The target is a Fido domain-containing protein from the Terrabacteria group.

Target sequence: MIVYLDEDDLVAAATAFLGHPPAVRDFGLLSSALARPAASMYGVEAYPALDEKAAALLLSVTKNHALIDGNKRLGWVAVRLFYALNGVRLVMPQDTAYALVVGVAAGEIDDVETVARRLAEHVVRRES

Starting minibinder sequence: MTKEEKIKLVRKKRRLFAIYAAALVEKGEFNEELFEEMIEKIEKFGEEQGLTPEEYKDENLEEFIKEYEELLKQ

A model of the two together, with the target as the first chain:
């Protein structure tokens, strides 16, 4: 069963790294971004794999611009939290992570498959 | 409040603390004393709801918390 982030999760994370409560421009855009990983049509998930869900989350949080400031940082933190809550460690080098997030924000990387592949190269799944 | 509703409430509080603490640890601004204090407050809240740790703990969240506890020790 997949654990999804909610609005309170992202606000808590943003408050921590900003040092103050985030200035949210549009809570609807934040809600929309949070709903993307679980998106379905006629009972069929748009993003069935965990890495696809994480990619959708990164793309939507980073690009929806729900916050006045910190959208790129929030997108990255959200992905790390999403993986961790689902029993997976994301161990991406810092410069690789920076390049990915900047590429997403700039529209240079804008598809779930590409982002999911990049993330998948750097995950360590918990063995039971 | 039902027992099930109390469990969900305690689990939500634990999750929000864990997320906040993890973000501060990654930023380099969280310390072990603050971590222990917050854990104690959440455990006390669970006891006030009449719950044991076994009733509200989530395995993935516990592994998440353990990861950041280990980072704090380095």
């Amino acid at each position: 069963m997949i654990v999804y982030l909610d609005e309170d999760d992202l606000v808590a994370a943003a408050t921590a790294f900003l040092g103050h409560p985030p200035a949210v421009r549009d809570f609807g855009l934040l809600s929309s971004a949070l709903a993307r990983p679980a998106a379905s049509m006629y009972g069929v998930e748009a993003y069935p794999a965990l890495d696809e869900k994480a990619a959708a989350l990164l793309l939507s949080v980073t690009k929806n611009h729900a916050l006045i400031d910190g959208n790129k940082r929030l997108g990255w933190v959200a992905v790390r939290l999403f993986y961790a809550l689902n029993g997976v460690r994301l161990v991406m080098p810092q410069d690789t992570a920076y390049a990915l997030v900047v590429g997403v924000a700039a529209g240079e990387i804008d598809d779930v498959e590409t982002v999911a592949r990049r993330l998948a190269e750097h995950v360590v799944r918990r063995e039971s | 409040m039902t027992k099930e509703e109390k469990i969900k409430l305690v689990r939500k509080k634990r999750r929000l603390f864990a997320i906040y603490a993890a973000a501060l640890v990654e930023k380099g601004e969280f310390n072990e004393e603050l971590f222990e204090e917050m854990i104690e407050k959440i455990e006390k809240f669970g006891e006030e709801q009449g719950l044991t740790p076994e009733e509200y703990k989530d395995e993935n969240l516990e592994e998440f918390i353990k990861e950041y506890e280990e980072l704090l020790k380095q």

All structures and binding effects described here are computed predictions, not measurements.

In the computational model, does E69K tighten or loosen the complex? The binder's Glu69, on helix 3, has no stable contact with the target.

Result: It loosens the modelled complex greatly, and no reliable binding pose emerges. Target contacts do not explain this, though reversing the charge may upset interactions within the binder.

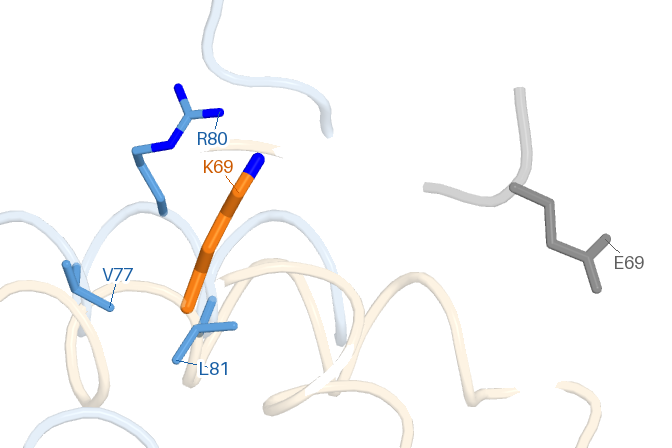
E69K laid onto the earlier pose, with the old side chain gray, the new one orange and target Val77, Arg80 and Leu81 blue. In every panel, a dashed line is a polar contact in that particular model; the text goes by what most predictions agree on, which may be fewer bonds.

Would Y20F hurt the binder's predicted grip? Tyr20, on binder helix 1, rests against target Thr15 and Ala16.

Result: Yes, predicted binding is far weaker, and the binder cannot be placed with confidence. Phenylalanine keeps the ring and lacks only the hydroxyl, so that group seems to matter, although no hydrogen bond from it to the target is evident.

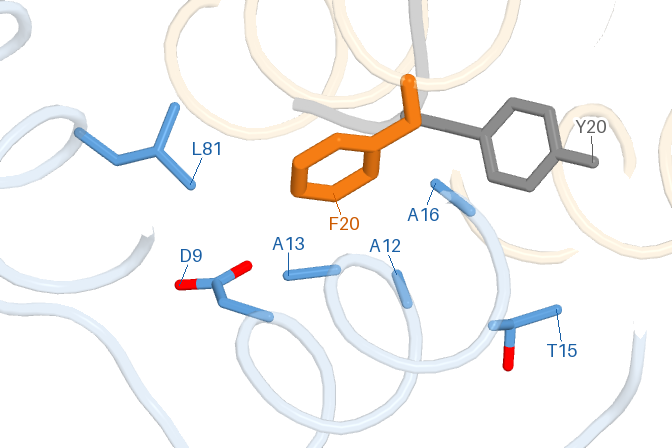
Y20F beside target Ala12, Ala13, Thr15 and Ala16.

True or false: compared with the running best, R15M changes predicted binding very little. Arg15, on binder helix 1, forms a salt bridge with target Asp9 and a hydrogen bond to the backbone of target Tyr4.

Result: False; predicted binding deteriorates, and the pose becomes uncertain. Methionine is long and flexible but has no charge or side-chain hydrogen-bond donor, so it probably replaces neither link.

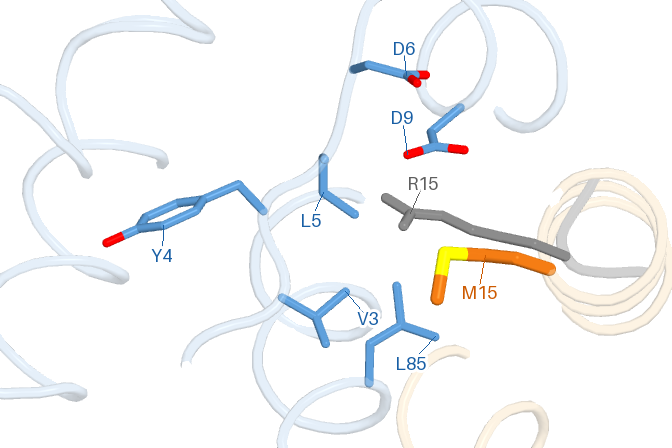
R15M laid onto the earlier pose, near target Tyr4, Asp6 and Asp9.

Does A22L tighten or loosen the modelled complex? Ala22 lies on binder helix 1 and makes no consistent contact with the target.

Result: It loosens the complex sharply in the model, leaving no dependable pose. One possibility is that leucine needs more room than this position offers.

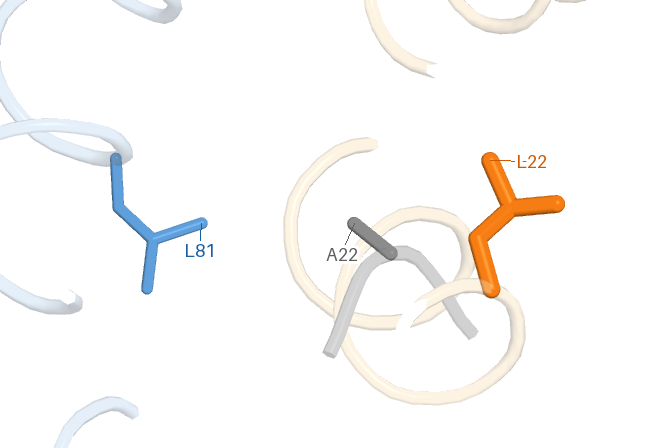
A22L near target Leu81.

Would R15Y hurt the binder's computed hold? This change puts an aromatic ring in place of the helix 1 arginine that links to target Tyr4 and Asp9.

Result: Yes, binding is expected to weaken greatly, and no clear docking arrangement is found. Tyrosine can donate a hydrogen bond but, like methionine, is neutral. The likely shared problem is the loss of a positive charge facing target Asp9.

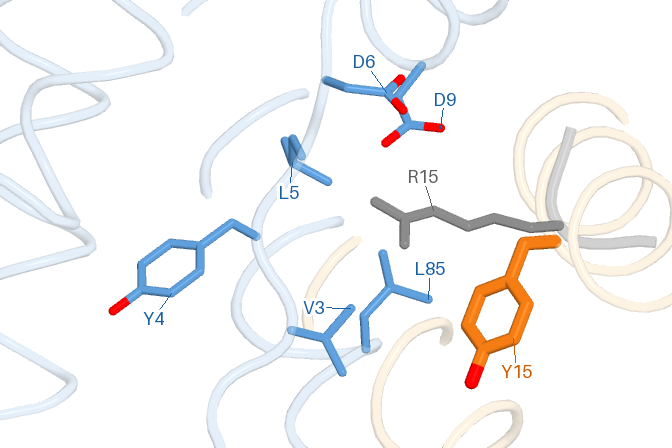
R15Y overlaid on the earlier pose, with target Tyr4, Asp9 and Leu85.

True or false: L24M and L61W together change predicted binding very little. Binder Leu24, on helix 1, lies against target Ala16, while binder Leu61, on helix 3, only grazes target Leu85.

Result: False; predicted binding deteriorates. Met24 keeps the contact with target Ala16, and Trp61 settles against target Leu85. Binder Ala23, Glu26 and Phe64 gain packing, but binder Asn60 loses its packing and backbone hydrogen bond with target Leu85, and binder Glu63 no longer leans on target Arg126. The bulky tryptophan may dislodge helix 3, though neither change is tested alone.

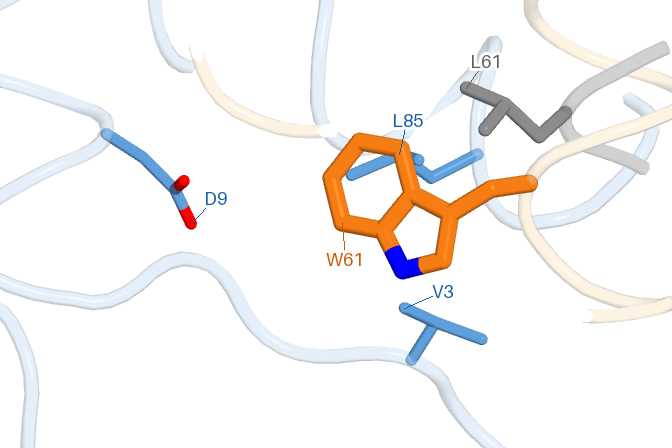
L61W with target Val3, Asp9 and Leu85.

In the model, does A22R with A23R tighten or loosen the complex? On binder helix 1, Ala22 has no regular target partner, and Ala23 just brushes target Ala13 and Ala16.

Result: The pair loosens the modelled complex severely, and no trustworthy pose remains. Two long, positive side chains may crowd a largely nonpolar patch and repel nearby target Arg73 and Arg80. Their separate effects are unknown.

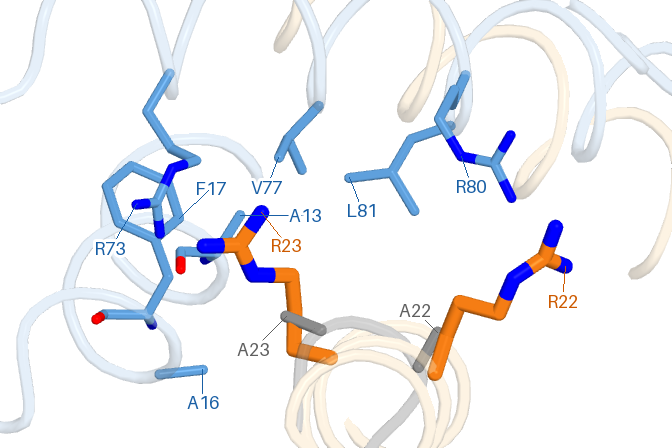
A22R and A23R laid onto the earlier pose, near target Ala13, Ala16, Arg73 and Arg80.

Would L61K hurt the predicted grip? Leu61, on binder helix 3, makes only glancing contact with target Leu85.

Result: Yes, predicted binding falls steeply, with no well-defined pose. Leucine may support nonpolar packing that holds helix 3 in place, a role that charged lysine, and perhaps the larger tryptophan, would fill poorly.

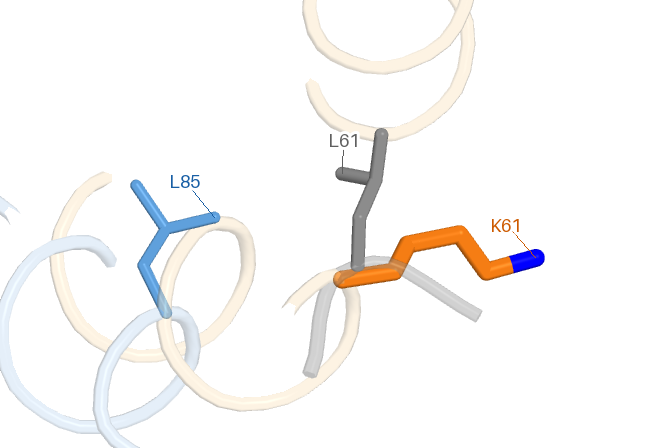
L61K overlaid on the earlier pose, next to target Leu85.

True or false: E4H with A23V changes predicted binding very little. Both positions are on binder helix 1, where Glu4 has no lasting target contact and Ala23 lightly touches target Ala13 and Ala16.

Result: False; predicted binding improves, and this candidate replaces the starting design as the running best. Val23 nestles against target Ala13, Ala16 and Phe17, while His4 finds no steady partner. Valine plausibly fills a small hydrophobic gap, but the gain cannot be assigned to either change alone, and both are carried forward.

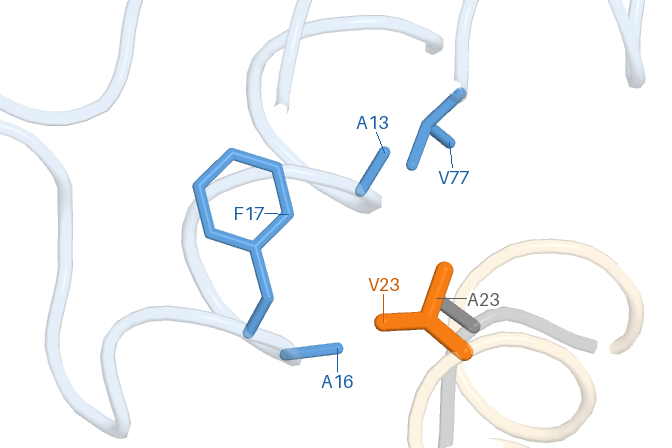
A23V with target Ala13, Ala16, Phe17 and Val77.

Does I19A tighten or loosen the computed complex? Ile19, on binder helix 1, sits among target Asp9, Ala12, Ala13 and Leu81.

Result: It loosens the computed complex greatly, and the binder has no convincing placement. Isoleucine spans two helical stretches of the target, so trimming it to a methyl group probably leaves a cavity in the middle of the interface.

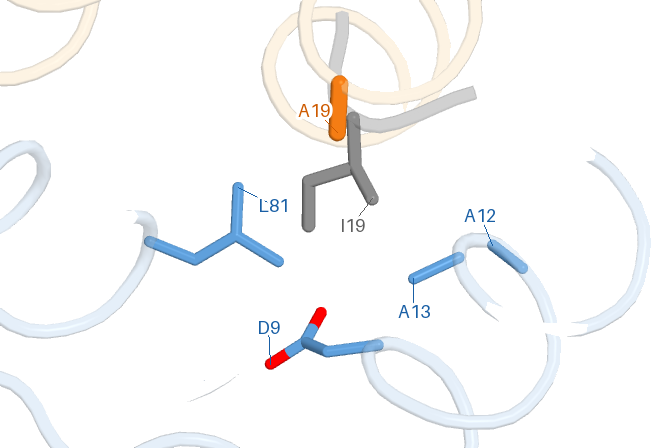
I19A laid onto the earlier pose, among target Asp9, Ala12, Ala13 and Leu81.

Would Y20F hurt the predicted grip now that the binder carries His4 and Val23? Its Tyr20, a helical turn from Val23, still lies against target Thr15 and Ala16.

Result: Yes, predicted binding is again much weaker and the pose unresolved. The same outcome in two backgrounds strengthens the inference that the hydroxyl matters, though the contacts do not show why.

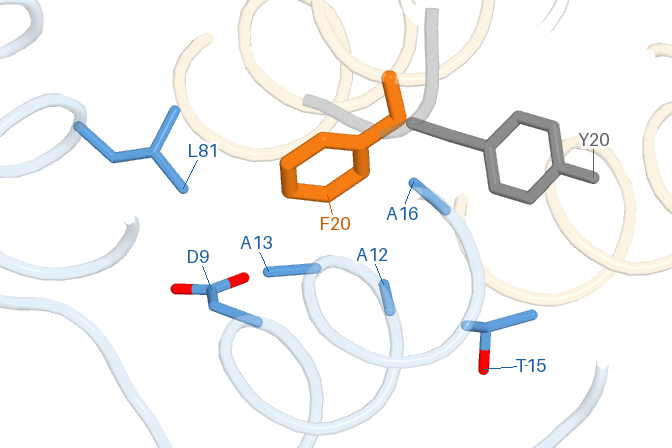
Y20F with target Asp9, Ala12, Thr15 and Ala16.

True or false: R15V makes little difference to modelled binding. In the running best, Arg15 on helix 1 keeps its links to target Tyr4 and Asp9 and also presses on target Leu85.

Result: False; modelled binding deteriorates badly, and no reliable pose is found. Valine is short, uncharged and less suited to a helix. Together with methionine and tyrosine, it suggests that this site depends on arginine's reach and charged, hydrogen-bonding tip.

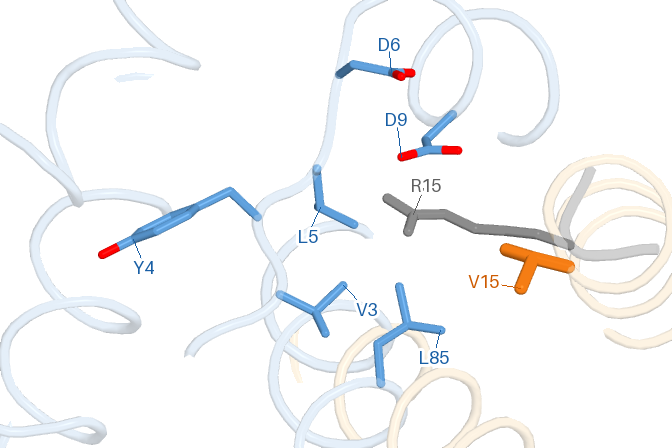
R15V overlaid on the earlier pose, near target Tyr4, Asp9 and Leu85.

In the model, does E67I tighten or loosen the complex? Glu67, on binder helix 3, forms salt bridges with target Arg89 and Arg126.

Result: It tightens the modelled complex, and the change joins the running best. Ile67 fits against target Ala84, Gly87, Arg89 and Arg126. Binder Glu26 gains packing with target Arg80, and binder Asn60 meets target Val3 while giving up its hydrogen bond to the backbone of target Leu85. Exposed salt bridges often add little because water competes for the charges, so burying nonpolar surface may be worth more here.

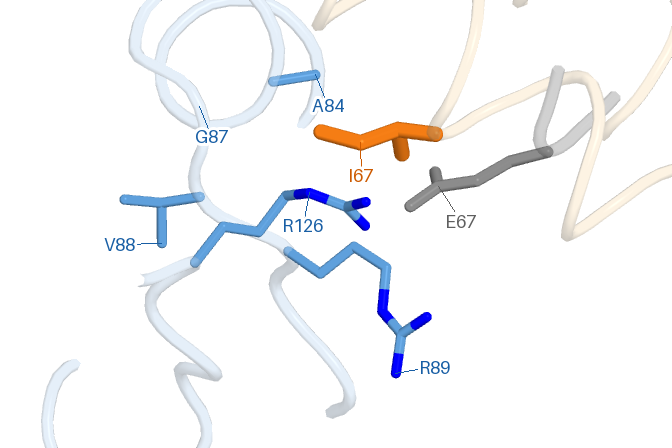
E67I with target Ala84, Gly87, Arg89 and Arg126.

Would M38E hurt the binder's expected hold? Met38 sits on binder helix 2 and has no persistent contact with the target.

Result: No, predicted binding improves, and this candidate becomes the running best. Glu38 has no stable target partner either, so the contacts offer no explanation. An indirect effect on the binder's fold or overall charge is possible.

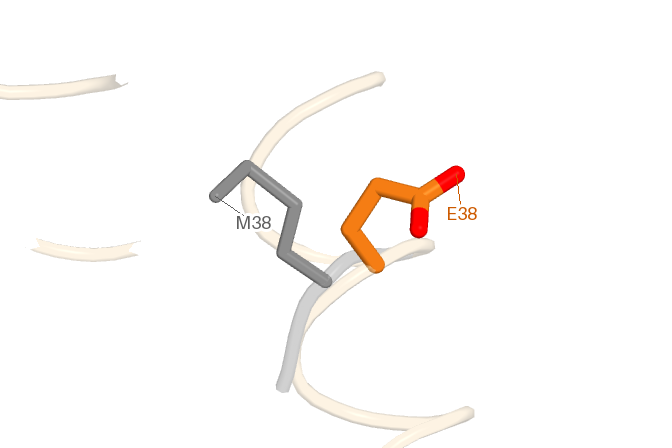
M38E, with no target residue close enough to be drawn.

True or false: E26F with K27D changes predicted binding very little. On binder helix 1, Glu26 lies against target Arg80 and forms a salt bridge with it. Binder Lys27 rests on target Phe17 and hydrogen-bonds to the backbone of target Ala16 and Phe17.

Result: False; predicted binding deteriorates greatly. Phe26 lies against target Arg80 and Leu81, and Asp27 forms a salt bridge with target Arg73. These contacts apparently fail to make up for the original salt bridge and backbone hydrogen bonds, though each change's share is unclear.

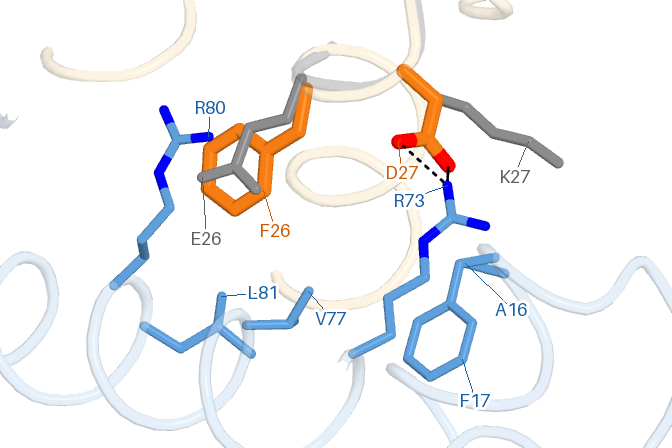
E26F and K27D with target Phe17, Arg73, Arg80 and Leu81.

Does F64L tighten or loosen the modelled complex? Phe64, on binder helix 3, covers target Leu81, Ala84 and Leu85.

Result: It loosens the modelled complex greatly. Leu64 reaches the same residues, but the pose shifts. Binder His4, Lys12 and Arg15 gain packing with target Met1, Asp6 and Leu85, respectively. Meanwhile, binder Arg15 loses its hydrogen bond to target Tyr4, and binder Ile19 pulls away from target Asp9 and Ala13. The larger ring may act as a spacer that keeps helix 1 aligned.

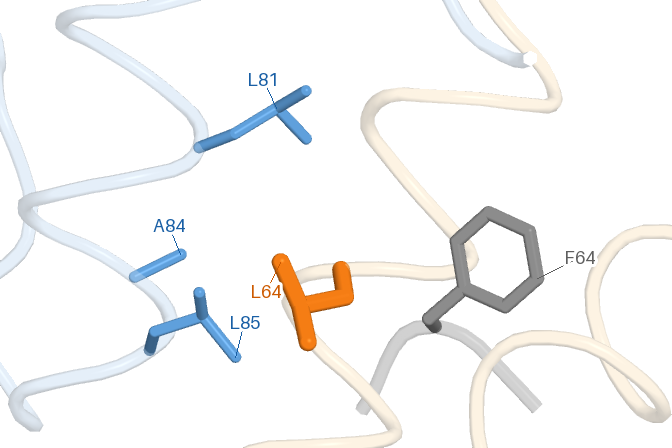
F64L with the old binder laid onto the new pose, beside target Leu81, Ala84 and Leu85.

Would V23A with K27D hurt the predicted grip? On binder helix 1, Val23 touches target Ala13, Ala16 and Phe17, while binder Lys27 lies on target Phe17 and hydrogen-bonds to the target backbone at Ala16 and Phe17.

Result: Yes, predicted binding weakens. Ala23 retains only target Ala13, and Asp27 touches target Phe17 and pairs with target Arg73 but lacks the backbone bonds. Binder Tyr68 gains contact with target Leu81 and Ala84, while binder Ile19 loses target Leu81. Thinner packing and missing hydrogen bonds may both contribute. The drop is milder than when K27D accompanies E26F, hinting that E26F carries its own cost.

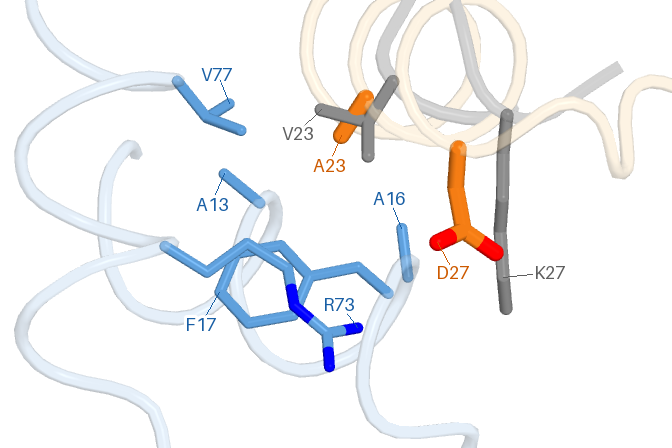
V23A and K27D with target Ala13, Ala16, Phe17 and Arg73.

The best design overall carries E4H, A23V, M38E and E67I. It is predicted to bind far better than the starting design, and its interface is modelled with confidence.

Final sequence: MTKHEKIKLVRKKRRLFAIYAAVLVEKGEFNEELFEEEIEKIEKFGEEQGLTPEEYKDENLEEFIKIYEELLKQ

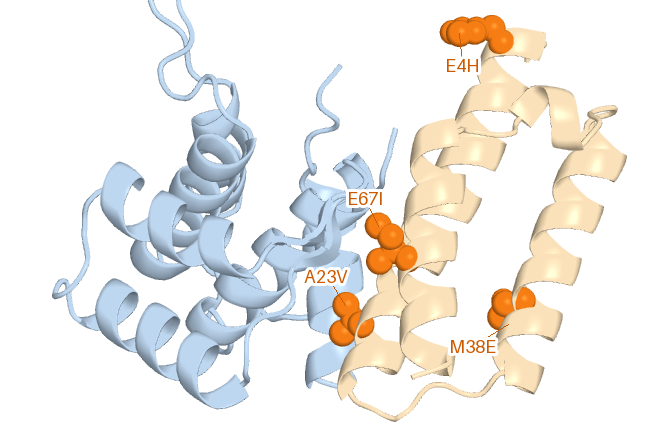
The final complex, with the target pale blue, the binder pale orange and side chains that differ from the start as orange spheres.

What does this target want from a binder? The predictions favor a nonpolar center. On binder helix 1, Ile19, Tyr20, Val23 and Leu24 cover the target surface around Ala13, Ala16 and Phe17, with tyrosine preferred to phenylalanine at position 20 and valine's benefit seen only alongside E4H. On helix 3, they favor aromatic Phe64 over target Leu81, Ala84 and Leu85, and hydrophobic Ile67 beside target Gly87 and Arg89.

Around that center, the favored design has long, charged side chains. Binder Lys12 and Arg15 face the acidic patch of target Asp6, Asp8 and Asp9, binder Glu26 pairs with target Arg80, and binder Lys27 reaches the target backbone at Ala16 and Phe17. Binder Glu63 and Glu70, neither tested by a change, pair with target Arg126.

The predictions argue against neutral replacements for binder Arg15, smaller side chains at 19 or 64, bulk at 22, lysine at 61 or 69, and the combinations tried with arginine at 23 or aspartate at 27. They also favor glutamate over methionine at 38, so positions without direct target contact deserve attention too.